# Swaps in a nanobody against a phage protein

Target, a phage protein: MAKLKRNIIQLVEDPKANEIKLQTYLTPHFISFEIVYEAMDLIDDIEDENSTMKPREIADRLMDMVVKIYDNQFAVKDLKERMHAPDGMNALREQVVFITQGQQTEETRNFIQNMK

Starting nanobody (both chains numbered sequentially): QVQLVESGGGSVQAGGSLRLSCAASGRAVRDLVNAWFRQAPGKERENVAVILLGGGMTYYAESVKGRFTISRDNAKNTVYLQMNSLKPEDTAVYYCAAVEPNSLTITIGREDDYWGQGTQVTVSS

Computed backbone of the complex, before any changes:
Amino acid sequence: MAKLKRNIIQLVEDPKANEIKLQTYLTPHFISFEIVYEAMDLIDDIEDENSTMKPREIADRLMDMVVKIYDNQFAVKDLKERMHAPDGMNALREQVVFITQGQQTEETRNFIQNMK
Amino acid sequence: QVQLVESGGGSVQAGGSLRLSCAASGRAVRDLVNAWFRQAPGKERENVAVILLGGGMTYYAESVKGRFTISRDNAKNTVYLQMNSLKPEDTAVYYCAAVEPNSLTITIGREDDYWGQGTQVTVSS
Repeated sequence: MAKLKRNIIQLVEDPKANEIKLQTYLTPHFISFEIVYEAMDLIDDIEDENSTMKPREIADRLMDMVVKIYDNQFAVKDLKERMHAPDGMNALREQVVFITQGQQTEETRNFIQNMK
Repeated sequence: QVQLVESGGGSVQAGGSLRLSCAASGRAVRDLVNAWFRQAPGKERENVAVILLGGGMTYYAESVKGRFTISRDNAKNTVYLQMNSLKPEDTAVYYCAAVEPNSLTITIGREDDYWGQGTQVTVSS
């Protein structure tokens, strides 16, 4: 088990035309070393110069890994809307990189400190 | 105590581009959930885009996906909406909005959120 600083991911839950409801999820307090090693392996695979992975495969693997990191608090289908925007893939990648390096952003720290 | 001021609106021909700006004061935009909404004549106000917490993930209304990009510049305390491939249907008053993210469940779009005054965008055919 690895103890890491907590990260967050925020997802749209049930959009209405004039109101958008957002749900925030936190990473577990502890994440198994197996999950951390899987995340490291995924990042290595993505960055491998000899990789034959296509963008869709990369996105699918990133989404699967993020669901594991968040202990199945949401499903891959909840993430798929993000894959339509250019910065969605980078955001998913940063979620995976986070558990390997533990760098918490200032916005995440402030949210966790102010959460009721 | 958050003030939001939109700018960059105007008239443009279909297929053109505009960039809207939302300058914030009173609070840092990085500490808020930020969004753009629009209201066309005779229609209800609708969400266009949201910057979500947790690494800059974004959400877009289906009608603008692939054409509009929401972003922010924390150093300038400003939120942007880049609008490309504009259509006459995009004609509306555009509003920036913000809400303090102080719970796990957050709603943006309510009357008591922080709102700017709006900026008119007109797209002619």

All structures and binding effects here were predicted by computer, not measured in a laboratory.

## L52F/L104Q

L52F/L104Q left predicted binding about the same. In CDR2, Phe52 still touched target Gln10 and Leu22, exchanging Arg82 for Val12. In CDR3, Gln104 kept the backbone hydrogen bonds to target Thr24 but lost leucine's packing against Thr24 and Phe111. Backbone bonds can survive a change of side chain, which may explain the tolerance. The starting nanobody remained the reference, the best design so far.

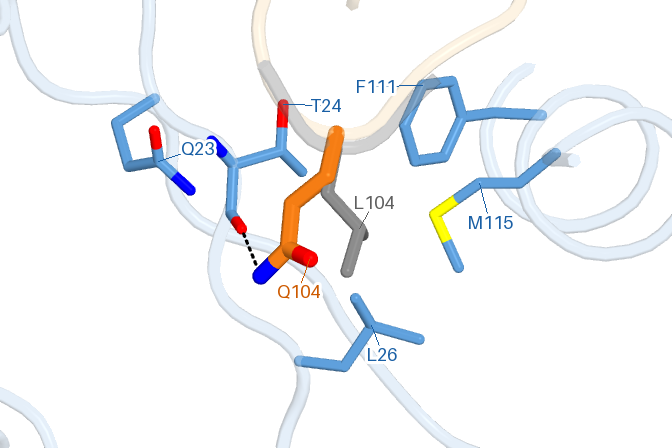
L104Q near target Thr24, Phe111 and Met115, with the old side chain gray, the new one orange and target residues blue. Only one of the repeated predictions is pictured each time, with dashes for its possible hydrogen bonds; some don't hold up in repeat predictions, and the text doesn't count them.

## R30Y/L52I

The R30Y/L52I pair was predicted to be harmless but brought no gain, so the reference stayed. Tyr30 in CDR1 gave up arginine's salt bridge to target Glu106, while Ile52 retained Gln10 and Leu22 but lost Arg82. Neither lost contact appeared essential.

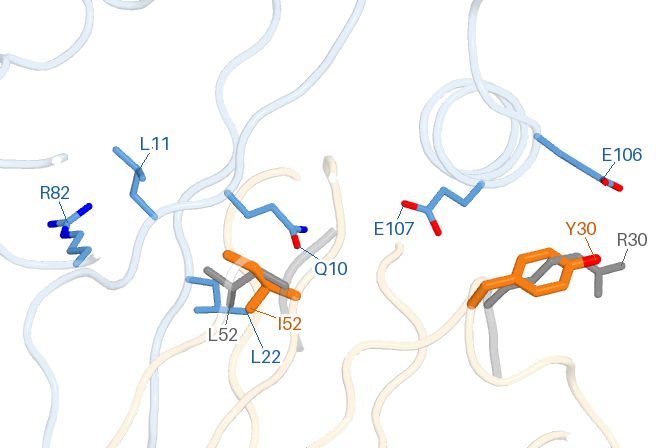
L52I and R30Y with target Gln10, Leu22, Arg82, Glu106 and Glu107.

## R30K/D31E/Y59L/G109L

With R30K/D31E/Y59L/G109L, predicted binding was far weaker. The binder could not be placed reliably, so its new contacts were unknown. Previously, Arg30 had paired with target Glu106, Asp31 had hydrogen-bonded to Asn110, and Tyr59 in CDR2 had rested against Val12 and Pro15. Gly109 in CDR3 had only grazed the target. No single swap could be blamed.

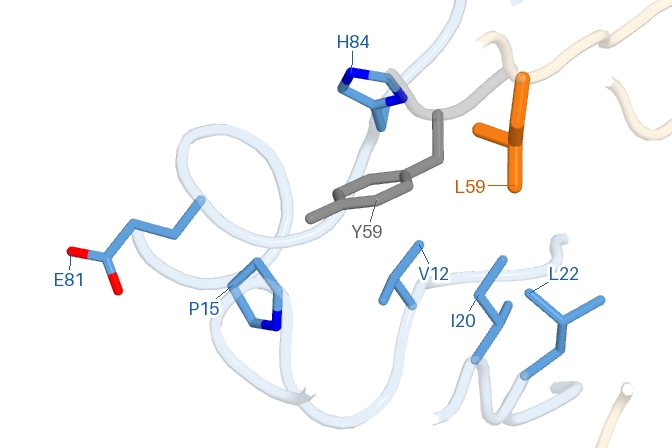
Y59L with target Val12, Pro15, Ile20 and His84.

## G109H/R110K

G109H/R110K made the modelled interaction weaker. His109 hardly reached target Glu19, and Lys110 lost the contact arginine had made there, despite keeping the positive charge. The binder's framework residue Asn47 also lost its backbone bond to target Ala17. Arginine's longer reach or glycine's backbone freedom may have mattered.

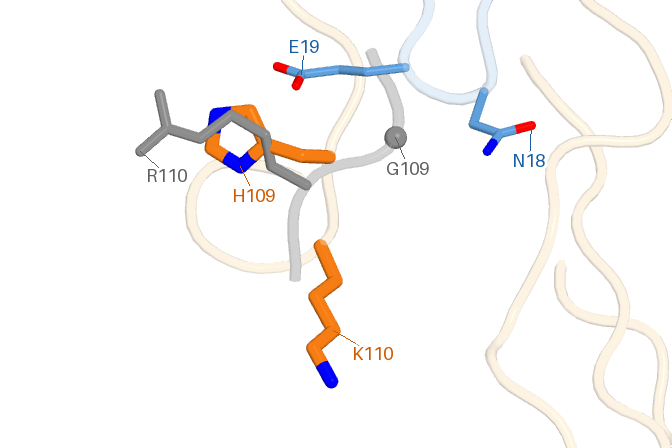
G109H and R110K beside target Asn18 and Glu19.

## D31N/L53H/N102G/L104V

D31N/L53H/N102G/L104V was predicted to be very harmful, and no trustworthy binding arrangement emerged. In the reference, Leu53 in CDR2 lay against target Ile8, Gln10 and Phe111, and Leu104 also touched Phe111. Polar histidine and shorter valine might have covered this largely nonpolar surface poorly. The swaps also altered Asp31, partner of target Asn110, and Asn102, whose backbone had bonded to target Lys116.

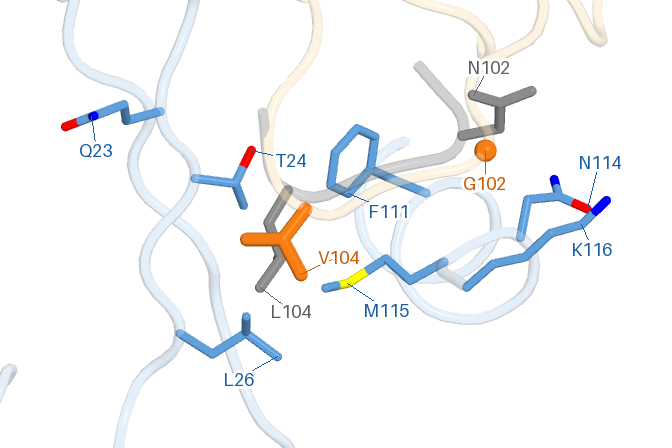
L104V and N102G with target Thr24, Phe111, Met115 and Lys116.

## D31L/L53E/N102I/G109Q

After D31L/L53E/N102I/G109Q, the modelled interaction became much weaker, again without a dependable placement. Leu31 could not supply aspartate's side-chain hydrogen bond to target Asn110, and Glu53 would bring a charge toward target Ile8 and Phe111. Both were plausible costs, but inseparable from the CDR3 swaps.

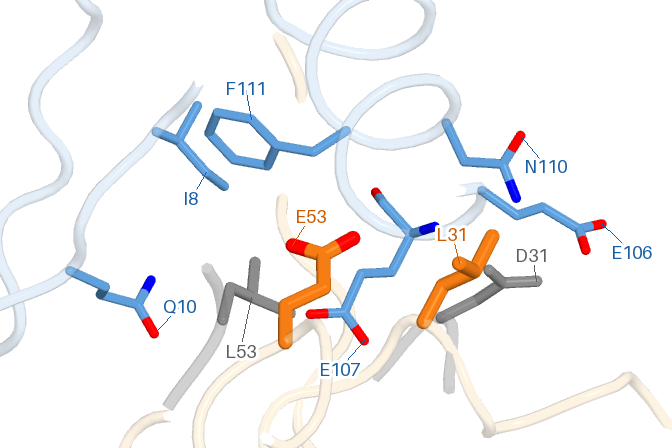
L53E and D31L, laid onto the earlier design's pose, with target Ile8, Gln10, Asn110 and Phe111.

## T58A/P101A

T58A/P101A strengthened predicted binding and became the reference. Ala58 in CDR2 lost threonine's hydrogen bond to target Asp87, and Ala101 in CDR3 only brushed target Phe111, where proline had packed. These losses did not explain the improvement.

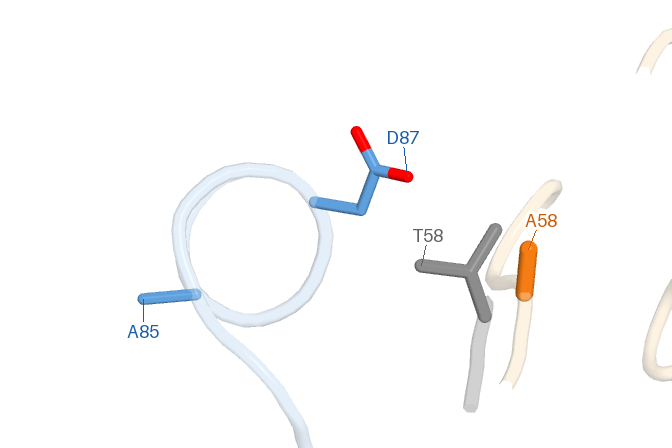
T58A near target Ala85 and Asp87.

## L53F/G55V/L104V/G109A

Predicted binding for L53F/G55V/L104V/G109A was weaker than for the new reference. Phe53 still met target Gln10 and Phe111, trading Glu107 for Ile8, and Val55 reached target Glu94. Val104 kept its backbone bonds but lost the packing against target Thr24, Phe111 and Met115, probably because valine is shorter. Ala109 made no lasting contact, and the binder's Phe37, Glu46 and Asn47 lost contacts with target Ala17 and Asn18.

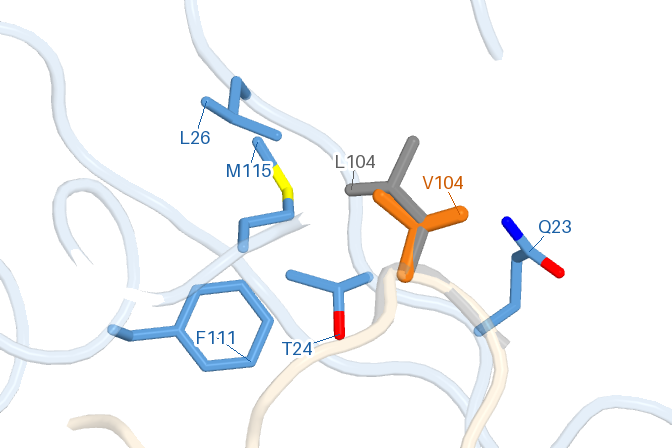
L104V with target Thr24, Leu26, Phe111 and Met115.

## L53Y/G109S

The L53Y/G109S design also had weaker predicted binding. Tyr53 made the same contacts as Phe53 had, and Ser109 touched target Glu19. Again the framework lost its hold on target Ala17 and Asn18. This loss recurred with different replacements for Gly109, hinting that glycine helped that end of the interface settle, although no design tested it alone.

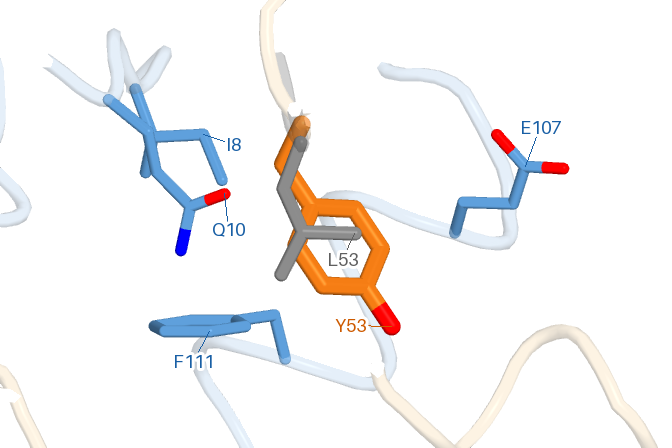
L53Y among target Ile8, Gln10, Glu107 and Phe111.

## S103G/L104Y

With S103G/L104Y, the modelled interaction got stronger, and both swaps were carried forward. Gly103, like serine, only skimmed the target. Tyr104 preserved the backbone bonds to target Thr24 and lay against Thr24, Leu26 and Met115, gaining Leu26 in place of Phe111. Its broad ring may have covered this patch better, though glycine could have contributed. Elsewhere, the binder's Ala58 gained a backbone bond with target His84, and its Asn74 bonded to target Glu107.

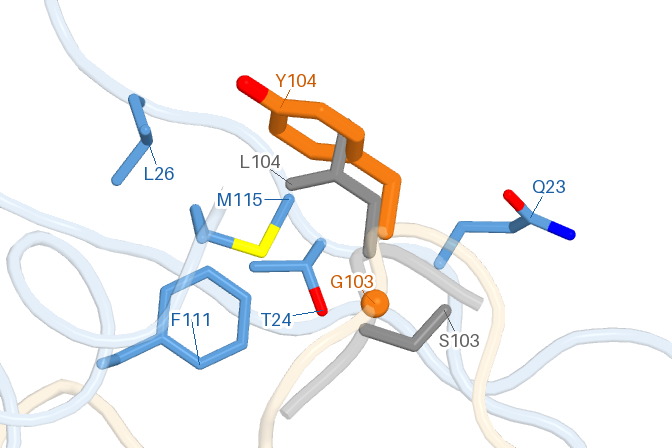
L104Y and S103G with target Thr24, Leu26, Phe111 and Met115.

## L52F/G55A/T107P/I108L

L52F/G55A/T107P/I108L greatly weakened predicted binding. The binder shifted, Phe52 touched target Gln10 instead of Leu22, and Ala55 made no stable contact. In CDR3, Pro107 lost threonine's contact with target Glu19, and Leu108 lost the backbone pairing with target Ile20. Framework contacts with target Ala17 and Asn18 vanished too. Proline restricts the backbone and may have disrupted this strand-like pairing, whereas L52F had been tolerated earlier.

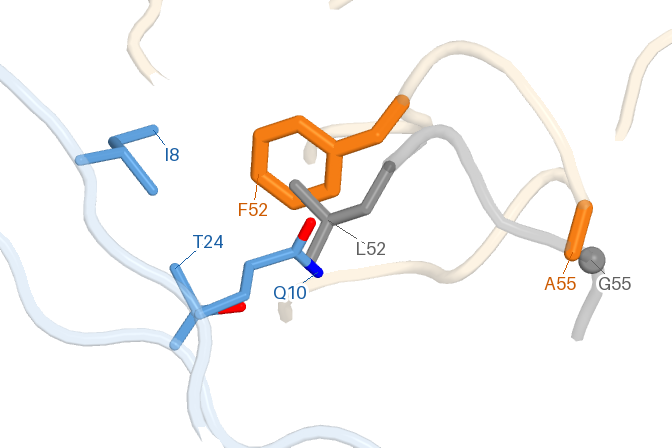
L52F and G55A, with the old binder laid onto the new pose, near target Ile8, Gln10 and Thr24.

## L53S/R110K

The swaps L53S/R110K were predicted to be harmful. Ser53 held the backbone bond to target Gln10 but gave up leucine's packing against Ile8, Gln10, Glu107 and Phe111, as might be expected of a small polar side chain. Lys110 again engaged target Glu19 less than arginine had.

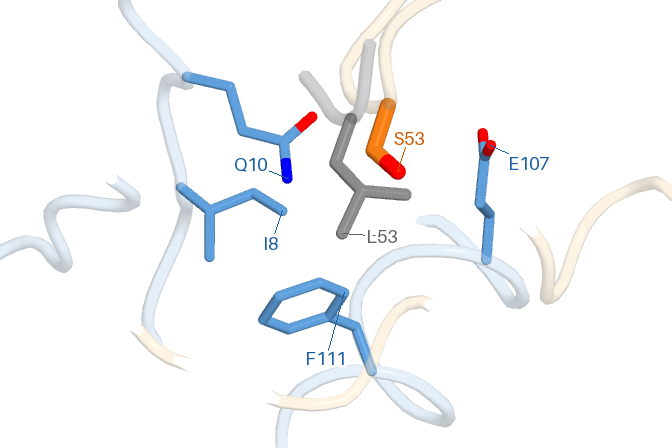
L53S with target Ile8, Gln10, Glu107 and Phe111.

## R30H/L53F/Y59E/G103S

R30H/L53F/Y59E/G103S gave far weaker predicted binding. His30 kept target Glu107 but lost Glu106. Phe53 matched leucine's contacts, and the restored Ser103 remained peripheral. Glu59 retained target Val12 and reached Arg82, but lost tyrosine's contacts with Pro15, Ile20 and His84, while the binder's Ala58 lost its bond to His84. Replacing a ring with a charge on this mostly nonpolar patch was a likely, but unisolated, cost.

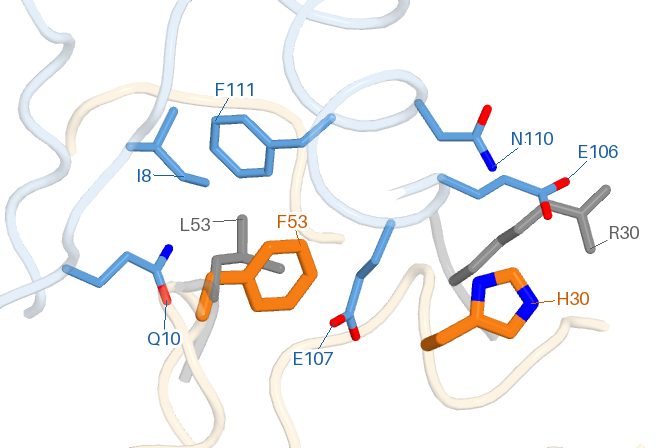
L53F and R30H with target Ile8, Gln10, Glu106, Glu107 and Phe111.

## L53S/R110Y

Under L53S/R110Y, the modelled interaction became much weaker. Ser53 kept its backbone bond to target Gln10 but packed only against Phe111. Tyr110 touched target Glu19 without a positive charge to complement it, and the binder's Arg72 lost a salt bridge to target Glu107. The drop exceeded that of L53S/R110K, suggesting that tyrosine suited position 110 less than lysine did.

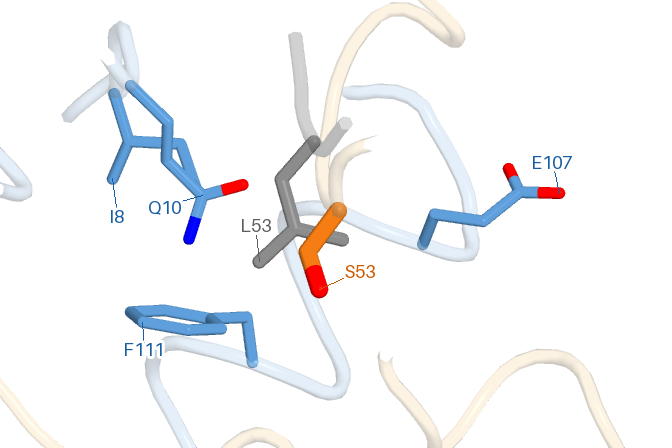
L53S beside target Ile8, Gln10, Glu107 and Phe111.

## R30S/N34T/M57Q/G103K

R30S/N34T/M57Q/G103K was predicted to be helpful and became the reference. Arg30 had by then only rested against target Glu106 and Glu107. Ser30 kept those contacts and added hydrogen bonds to Glu106 and Asn110, perhaps because its short side chain let CDR1 sit close to the helix. Gln57 in CDR2 exchanged methionine's packing against target Ile9 for a hydrogen bond to the Gln10 backbone. Position 34 stayed out of steady contact, and Lys103 remained marginal. The binder's Asp31 also gained a bond to target Asn114, and Tyr104 reached target Phe111. The credit belonged to the set as a whole.

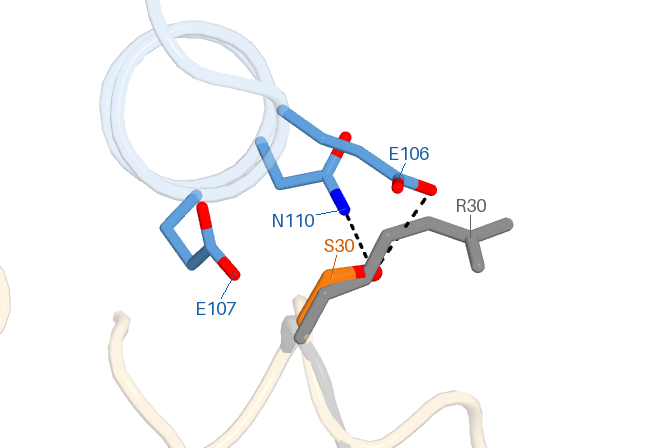
R30S with target Glu106, Glu107 and Asn110.

## Q57Y/A58L

Following Q57Y/A58L, predicted binding was far weaker. Tyr57 lost the bond to target Gln10 but touched Ile9, Met83 and Ala91 and hydrogen-bonded to Ala91 and Gln95. Leu58 kept its backbone pairing with target His84 and added Pro86. These local gains did not explain the decline. Farther away, Ser30 lost contacts with target Glu107 and Asn110, and Tyr104 lost packing against Thr24, so the added bulk may have unsettled the wider fit.

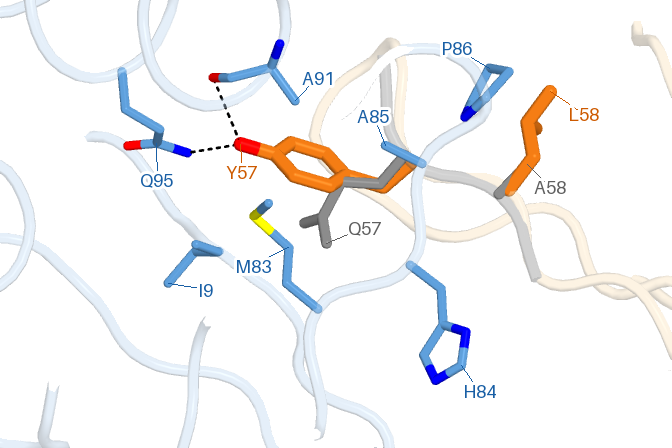
Q57Y and A58L with target Ile9, Met83, His84, Pro86, Ala91 and Gln95.

## The final design and what the predictions favor

The best design carried R30S/N34T/M57Q/T58A/P101A/S103K/L104Y. Its interface was modelled confidently, and its predicted binding was far stronger than that of the start.

Final nanobody: QVQLVESGGGSVQAGGSLRLSCAASGRAVSDLVTAWFRQAPGKERENVAVILLGGGQAYYAESVKGRFTISRDNAKNTVYLQMNSLKPEDTAVYYCAAVEANKYTITIGREDDYWGQGTQVTVSS

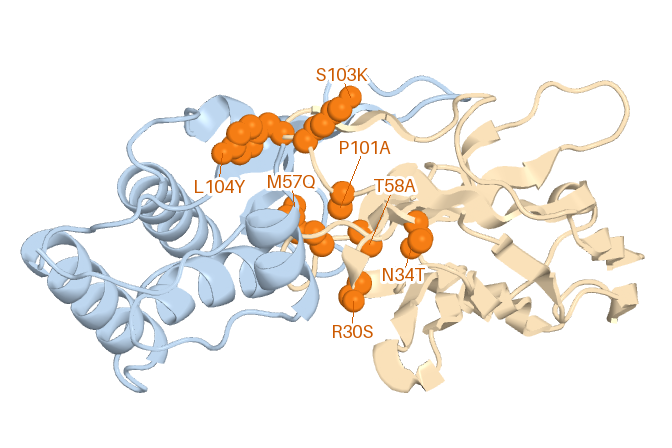
The final complex, with the target pale blue, the binder pale orange and side chains differing from the start as orange spheres.

The predictions favored a CDR3 that paired like a strand, with binder positions 104, 106 and 108 bonding to the backbones of target Thr24, Leu22 and Ile20. They favored tyrosine at 104 against target Leu26, Phe111 and Met115, leucine at 53 against Ile8, Gln10 and Phe111, and tyrosine at 59 over Val12, Pro15, Ile20 and His84.

The favored polar contacts came from the binder's Ser30, Asp31, Arg72 and Asn74 along the target helix from Glu106 to Asn114, Gln57 at the target's Gln10 backbone, and Arg110 opposite target Glu19. Binder positions 58 and 101 did well with small alanine, while 52 tolerated other hydrophobic residues.

The predictions argued against replacing the binder's Asp31, Leu53, Tyr59, Gly109 or Arg110, and against valine at 104, proline at 107 or added bulk at 57 and 58 together. Because every design combined swaps, these preferences remained inferences about individual positions.